The surface this minibinder covered combines a helical patch, rich in arginine and lysine, with a long loop bearing proline, leucine and phenylalanine. It belongs to a conserved phage C-terminal domain-containing protein from Sporosarcina.

Target sequence, possibly one domain of the protein: ELDVVSVIDYLNDKTTKQFNASSKATARLVTARLREGYSVFDCQKVIDTKAREWLDDPRWQKYLRPSTLFNATNFENYLEESRGIKSPASGPPKPFELDFSKGET

Starting binder, 89 residues: SEEKRELRRLIREAREATEEIKEIKNLKEAKRFFKRVYKKYNPKLWRYLEMMDNEELAELIEEFDDAFWLFVTEAEEVEKRLREEEARQ

Computed backbone of the complex, before any changes:
């Protein structure tokens, strides 16, 4: 709970947006990443990486939101980007990137 | 407006899907249900996110985003639970 608030406050501070840490979907998205063993610091790195890429882009800054950043597939990709393991995709994010394929197994 | 009516319907349907997936007891069935709902509603959410600048729609779009992603997180919990149950079998 405190970690979720900390993550969302960081996102709001970085983006000048007003996402609600008490939203059930937002809380569950962030909590799920934390239960998988990622840290608040990992979440902050994801926010920093994508804010650097998207915040000044009028077309794509709207995707700086919890549902985009903290879903399982995107979070792992963006964290790898923050660590230099994966290059950002050319251009803006693809709208249909999320694939629940991890649940297929 | 037509968009408001559609958004209200989408929100209701996403919430209904959240309740429906909780009742699925078979892992493969839950995965198929998730894929159908995701494929149907995810493109609609992305299309409406393009319209977030429209102040008349913004609150409903946020509500749809919230309802849809609540469904996604519920689907993840259901699949985790069912996978654990099958592993103990």
């Amino acid at each position: 709970e405190l970690d979720v608030v900390s993550v969302i406050d960081y996102l709001n501070d970085k983006t000048t947006k007003q996402f609600n840490a008490s939203s059930k979907a937002t809380a569950r998205l962030v909590t799920a990443r934390l239960r998988e063993g990622y840290s608040v610091f990992d979440c902050q790195k994801v926010i920093d990486t994508k804010a650097r890429e998207w915040l000044d882009d009028p077309r794509w800054q709207k995707y700086l939101r919890p549902s985009t950043l903290f879903n399982a597939t995107n979070f792992e990709n963006y964290l790898e980007e923050s660590r230099g393991i994966k290059s950002p995709a050319s251009g803006p994010p693809k709208p249909f990137e999320l694939d629940f394929s991890k649940g297929e197994t | 407006s037509e968009e408001k009516r559609e958004l209200r319907r989408l929100i209701r349907e996403a919430r209904e899907a959240t309740e429906e997936i909780k009742e699925i007891k078979n892992l493969k069935e839950a995965k198929r249900f998730f894929k159908r709902v995701y494929k149907k509603y995810n493109p609609k959410l992305w299309r409406y996110l393009e319209m977030m600048d429209n102040e008349e729609l913004a609150e409903l779009i946020e509500e749809f985003d919230d309802a849809f992603w609540l469904f996604v997180t519920e689907a993840e919990e259901v699949e985790k639970r069912l996978r654990e149950e099958e592993a103990r079998q």

All structures here were modeled, and every binding outcome is a prediction drawn from those models, not a measurement.

At the start, the binder's third helix set acidic side chains against target R28, R35 and R65, with binder W69, L70 and T73 packed among them. Its second helix reached target K62, Y63 and the long loop.

The first variant, E62T+D66L+E77R, was predicted to bind far more weakly than the start. It gave up salt bridges to target R65 and R35 and a hydrogen bond to target S23, all from the third helix. No reliable pose emerged, plausibly because three negative charges had left a face that met a positive surface.

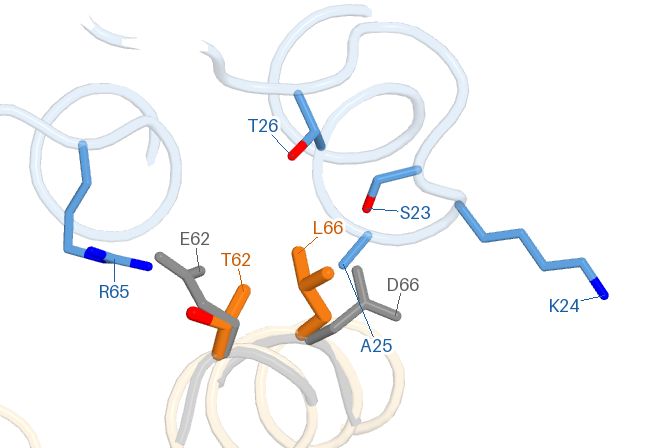
D66L and E62T overlaid on the earlier pose near target S23 and R65, with old side chains gray, new ones orange and target residues blue. These views use one predicted model apiece and draw its polar contacts as dashes; only those that persist from model to model count as bonds in the text.

Y38W+E76W was also computed to be highly unfavorable. Binder Y38, in the second helix, had only grazed target L98, as E76 in the third had grazed target R33 and A72. The variant could not be placed with confidence, and those light contacts do little to explain why.

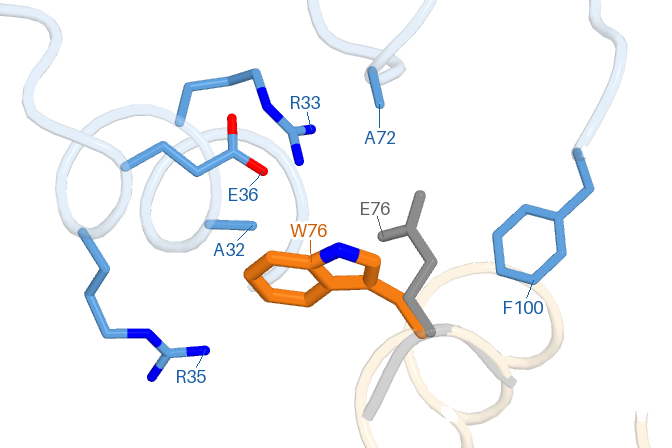
E76W overlaid on the earlier pose, near target R33, A72 and F100.

N42A was predicted to boost binding and became the best design so far. This second-helix asparagine had brushed target P95 and F96. Alanine brushed only P95, and binder L49 lost its packing against target R65, so the contacts offer no clear reason for the gain.

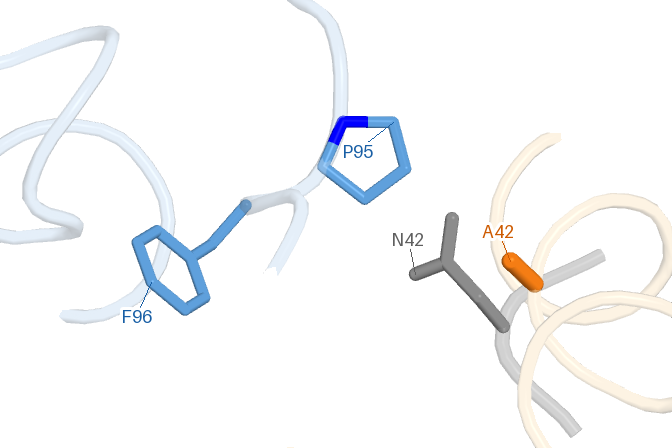
N42A beside target P95 and F96.

Added to that design, K31R+F34E was predicted to be neutral and was not kept. In the second helix, K31 had rested against target F100, whereas arginine hydrogen-bonded to the backbone of target F100 and K102 and formed a salt bridge with E104. Binder position 34 shifted from target L98 to F100. Binder K35 and Y38 gained packing on the loop while V72, E76 and E79 lost it, so gains and losses may have canceled.

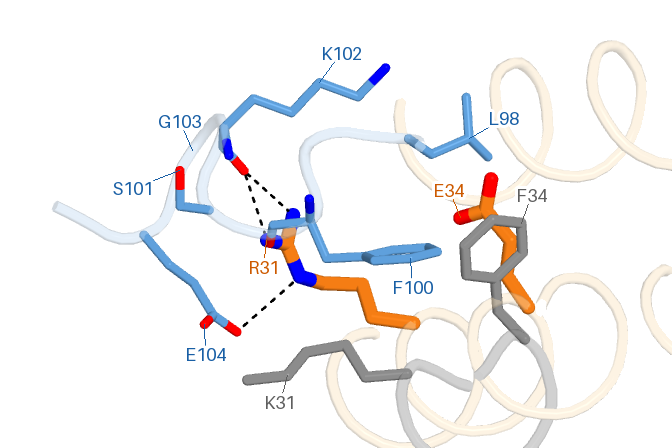
K31R and F34E with target L98, F100, K102 and E104.

E62Q+D65Q+L70W was far inferior by the score, with no dependable pose. Both binder acids had paired with target R65, and D65 had also hydrogen-bonded to target S67. Glutamine can make hydrogen bonds but not salt bridges, which may explain the loss, though tryptophan could also have crowded the leucine's site on target K24, A25 and R28.

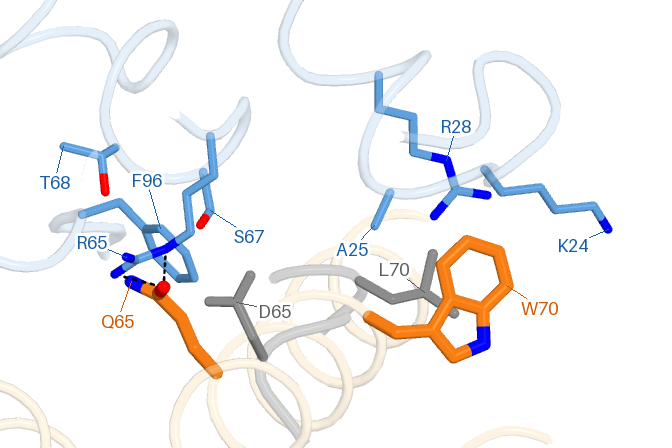
L70W and D65Q with target K24, A25, R28, R65 and S67.

F34M+M51F+V72A was predicted to diminish binding sharply and left the binder's placement uncertain. Binder F34 had lain against target L98 and V72 against target F96, while M51 had no consistent partner. Reshaping two hydrophobic contacts at once may have loosened the hold on the loop.

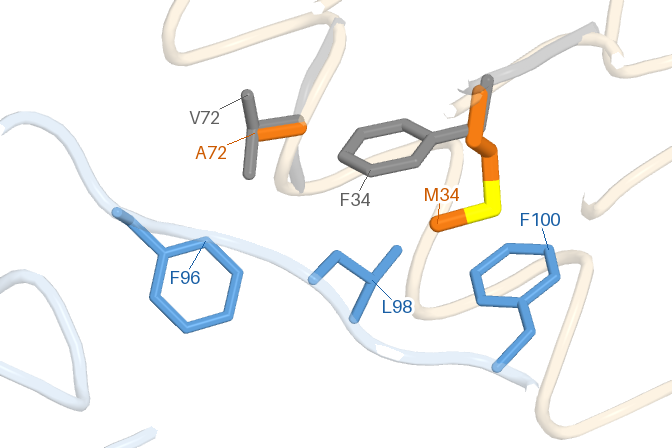
V72A and F34M overlaid on the earlier pose, near target F96, L98 and F100.

With W46Y+E62D, the binder was predicted to bind more tightly, and both replacements joined N42A. In the preceding best design, W46 of the second helix had only skimmed target P92 and P93; the smaller tyrosine settled against P95. Aspartate at binder position 62 preserved the salt bridge to target R65. Aromatic rings often stack well on proline, although this pair alone cannot show which replacement mattered.

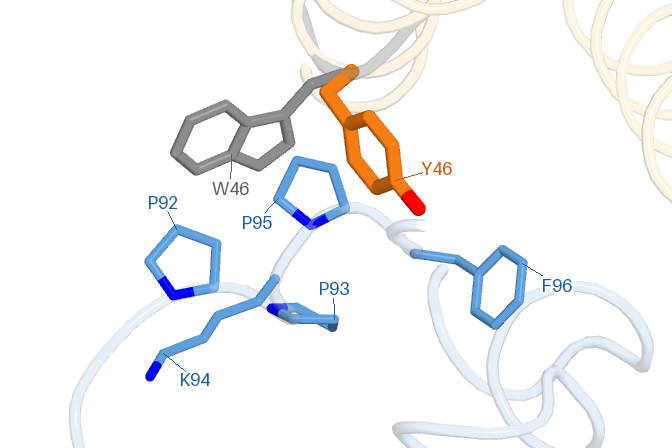
W46Y beside the target loop from P92 to F96.

L27P+L70R+R83K was predicted to be strongly deleterious, and no convincing complex formed. Of these binder residues, only L70 had steadily touched the target, at K24 and A25. Arginine there would bring positive charge to an already positive patch, while proline at 27 might disturb the second helix.

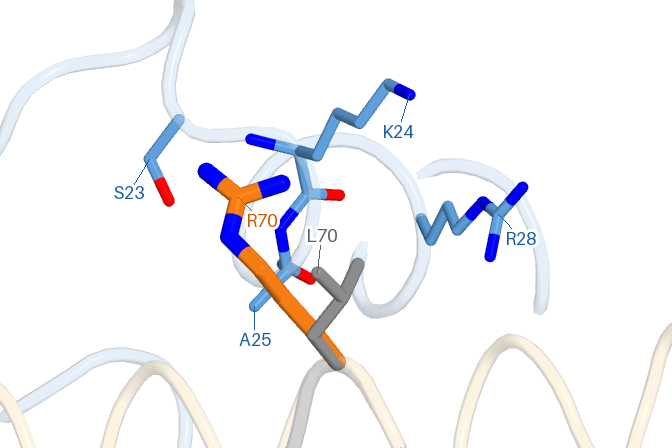
L70R overlaid on the earlier pose, near target K24, A25 and R28.

Much weaker binding was also predicted for D65Y+T73F+E79Y. These third-helix replacements removed the acid that bound target R65 and S67 and put a large ring where threonine had fitted against target R28 and L29. Binder E79 had no stable contact at this stage. Lost charge or added bulk could be responsible, but the pose was too uncertain to tell.

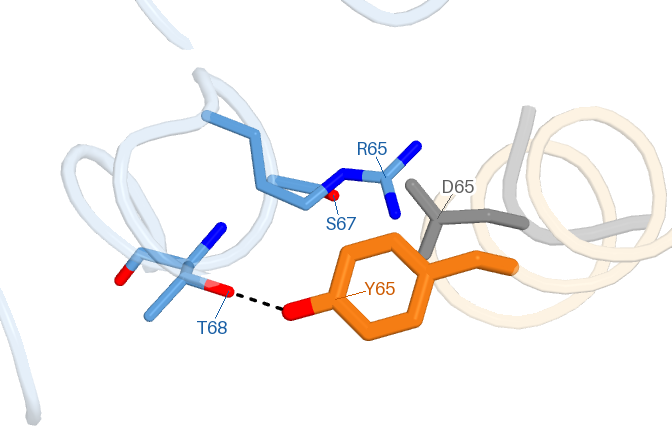
D65Y with target R65, S67 and T68.

E50Y+E77L+E79D came out far inferior by the score, without a trustworthy pose. Binder E50 had made a backbone hydrogen bond with target K62 and another hydrogen bond to Y63, while binder E77 had paired with target R35. Tyrosine and leucine may have been poor substitutes for acids at these polar sites.

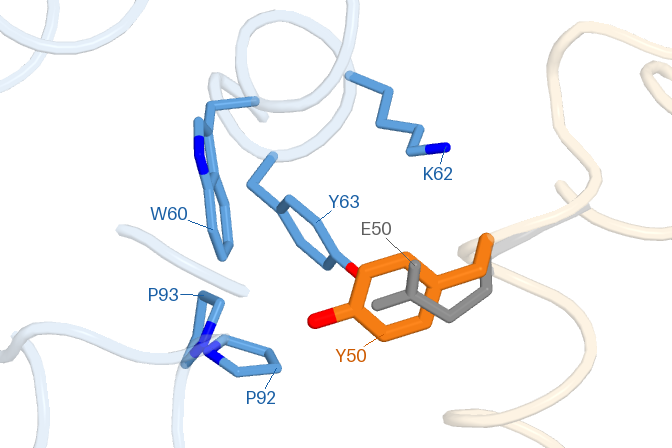
E50Y overlaid on the earlier pose, near target W60, K62 and Y63.

Y46G+L70Q was computed to be very unfavorable and yielded no settled complex. Glycine removed the ring that met target P95, and it also tends to destabilize helices. Glutamine put a polar group where leucine had covered target K24 and A25. Either could have undermined the packing.

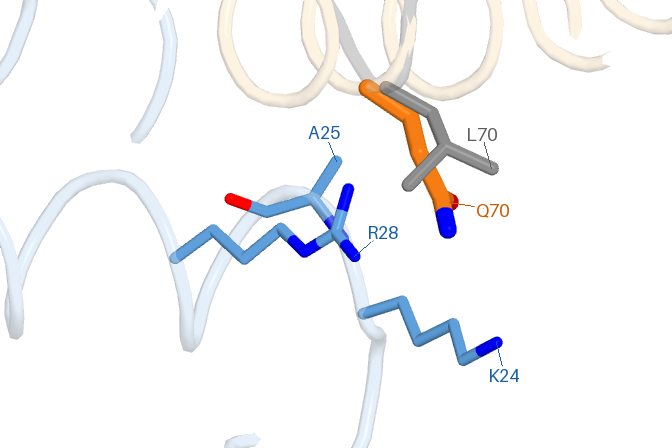
L70Q overlaid on the earlier pose, near target K24, A25 and R28.

For D62F+K80S, the prediction was a steep drop in binding. Binder K80 had no regular partner, so losing the salt bridge from D62 to target R65 seems the likelier cause, although there was no reliable pose to support that inference.

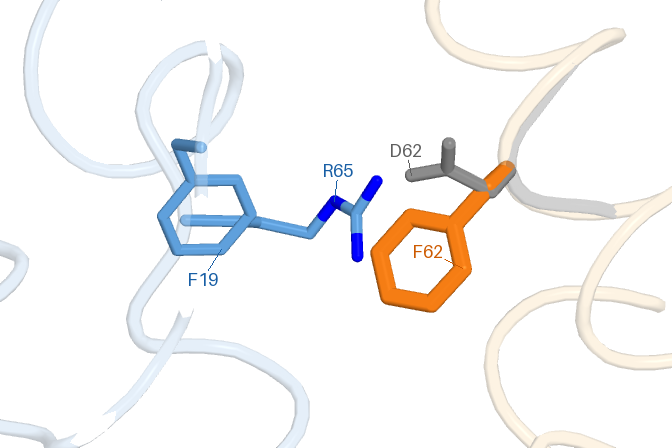
D62F overlaid on the earlier pose, near target F19 and R65.

L49K+E50D was predicted to be highly deleterious, leaving the binding geometry unresolved. Binder L49 had nestled against target Y63 and R65, where lysine might be repelled by the arginine. Shortening binder E50 could also have put target Y63 beyond hydrogen-bonding reach.

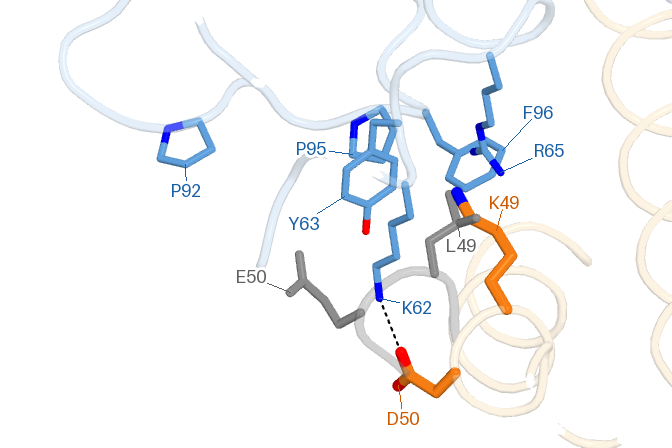
L49K and E50D with target K62, Y63 and R65.

L49I+M52L+T73V was superior by the score, and all three replacements were carried forward. Binder I49 lay against target K62 and Y63, where leucine had met Y63 and R65. In the adjoining binder loop, L52 retained methionine's contact with target K62. V73 kept threonine's contacts with target R28 and L29, trading a hydroxyl for a methyl, and binder E50 gained packing against target R59 and Y63. A subtly better nonpolar fit may explain the gain, but no single replacement can take the credit.

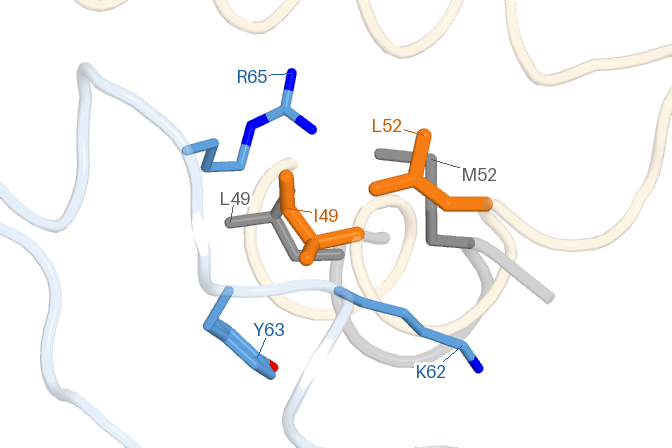
L49I and M52L with target K62, Y63 and R65.

Against this new best design, Y46V+I49D+E74W was predicted to bind far more weakly. It removed the ring touching target Y63 and P95, put a charge at the packing site on target K62 and Y63, and broke the salt bridge from binder E74 to target R28. Any of these could explain why the binder found no clear position.

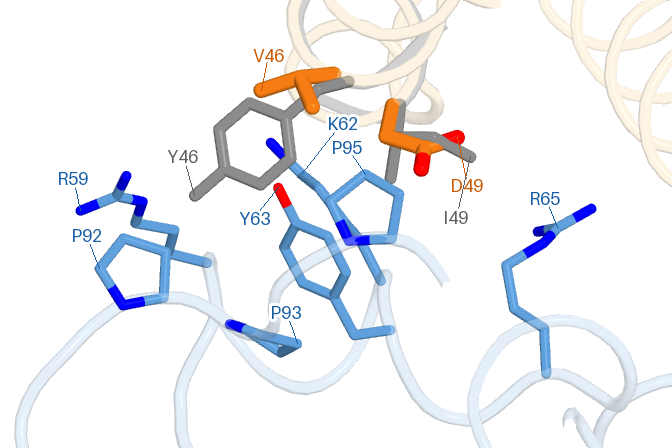
Y46V and I49D overlaid on the earlier pose, near target K62, Y63 and P95.

Y46W, which restored the starting residue, was predicted to diminish binding and was dropped. Tyrosine had contacted both target Y63 and P95, whereas tryptophan leaned on target K94. This single replacement isolated a preference for tyrosine in this background, perhaps because its smaller ring fits between the target's helix and loop.

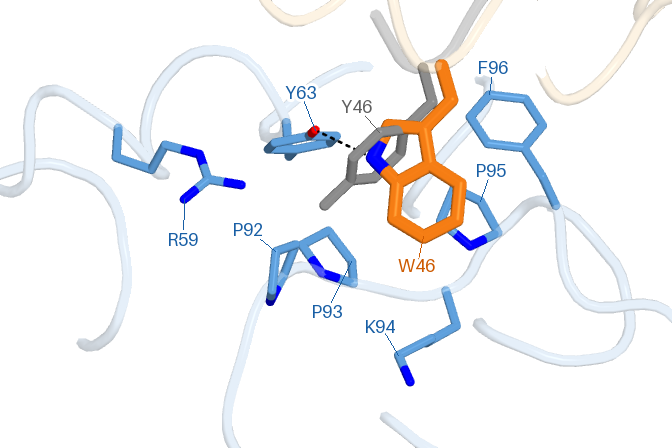
Y46W with target Y63, K94 and P95.

N26D was computed to be neutral and was not retained. Neither side chain at this binder loop position engaged the target consistently. Binder D66 picked up packing against target A25, with no evident benefit.

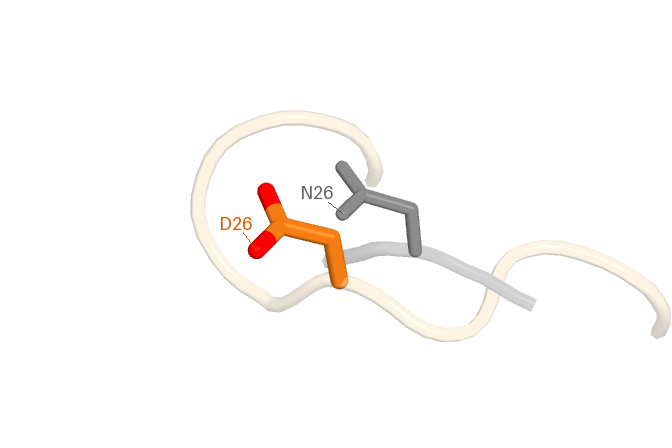
N26D, with no target residue close enough to draw.

E20R likewise left predicted binding about the same and was set aside. This first-helix position had no lasting target contact before or after, which probably explains why reversing its charge mattered so little.

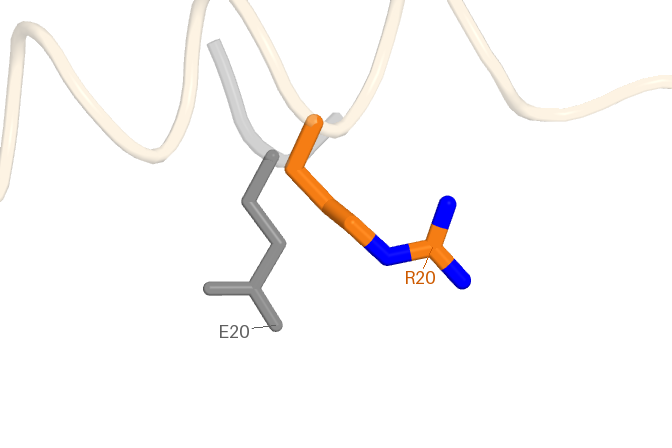
E20R, with no target residue near enough to show.

M51L+A58K+V78I was roughly level by the score, so the best design so far stood. None of these second- and third-helix positions held a steady contact in either form. Elsewhere, binder D66 gained packing on target A25, while binder F34 lost it on target F100.

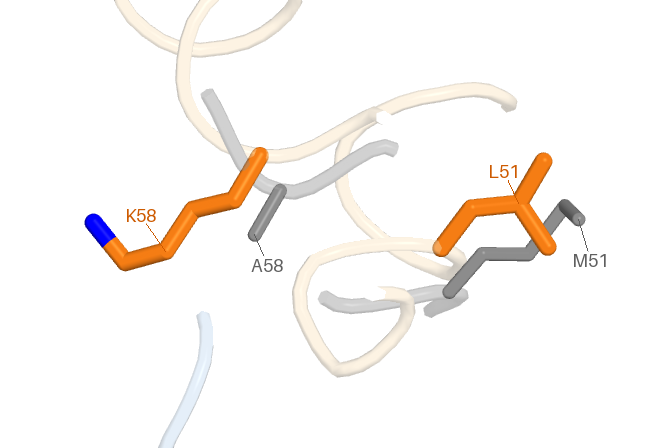
M51L and A58K, with no target residue within drawing range.

The best design overall combined N42A+W46Y+L49I+M52L+E62D+T73V. It was far superior to the start by the score, and its interface was modeled with confidence.

Final sequence: SEEKRELRRLIREAREATEEIKEIKNLKEAKRFFKRVYKKYAPKLYRYIEMLDNEELAELIDEFDDAFWLFVVEAEEVEKRLREEEARQ

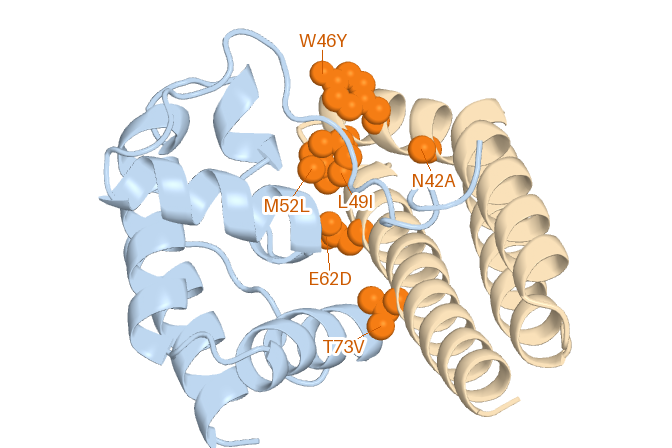
The whole final complex, with the target pale blue, the binder pale orange and side chains that differ from the start as orange spheres.

For this target, the predictions favor a third helix with acids flanking a nonpolar center. Binder D62 and D65 paired with target R65, binder E74 and E77 paired with target R28, and binder D65 and D66 hydrogen-bonded to target S67 and S23, respectively. Between them, binder L70 and V73 covered target K24, A25, R28 and L29. Binder W69, which was never varied, spanned target S67, N71, P95 and F96.

Along the second helix and the loop after it, the predictions favor alanine at 42, tyrosine at 46, and aliphatic side chains at 49 and 52 against target K62 and Y63. Binder E50 and D53 added salt bridges to target R59 and K62, while binder F34 supplied a ring for target L98 and F100.

They argue against stripping the interface acids, putting charge at binder positions 49 or 70, or placing large rings at 70 or 73, although these warnings all come from combined replacements. Variants confined to positions off the interface made little difference, and the predicted gains came from modest adjustments to side chains already facing the target.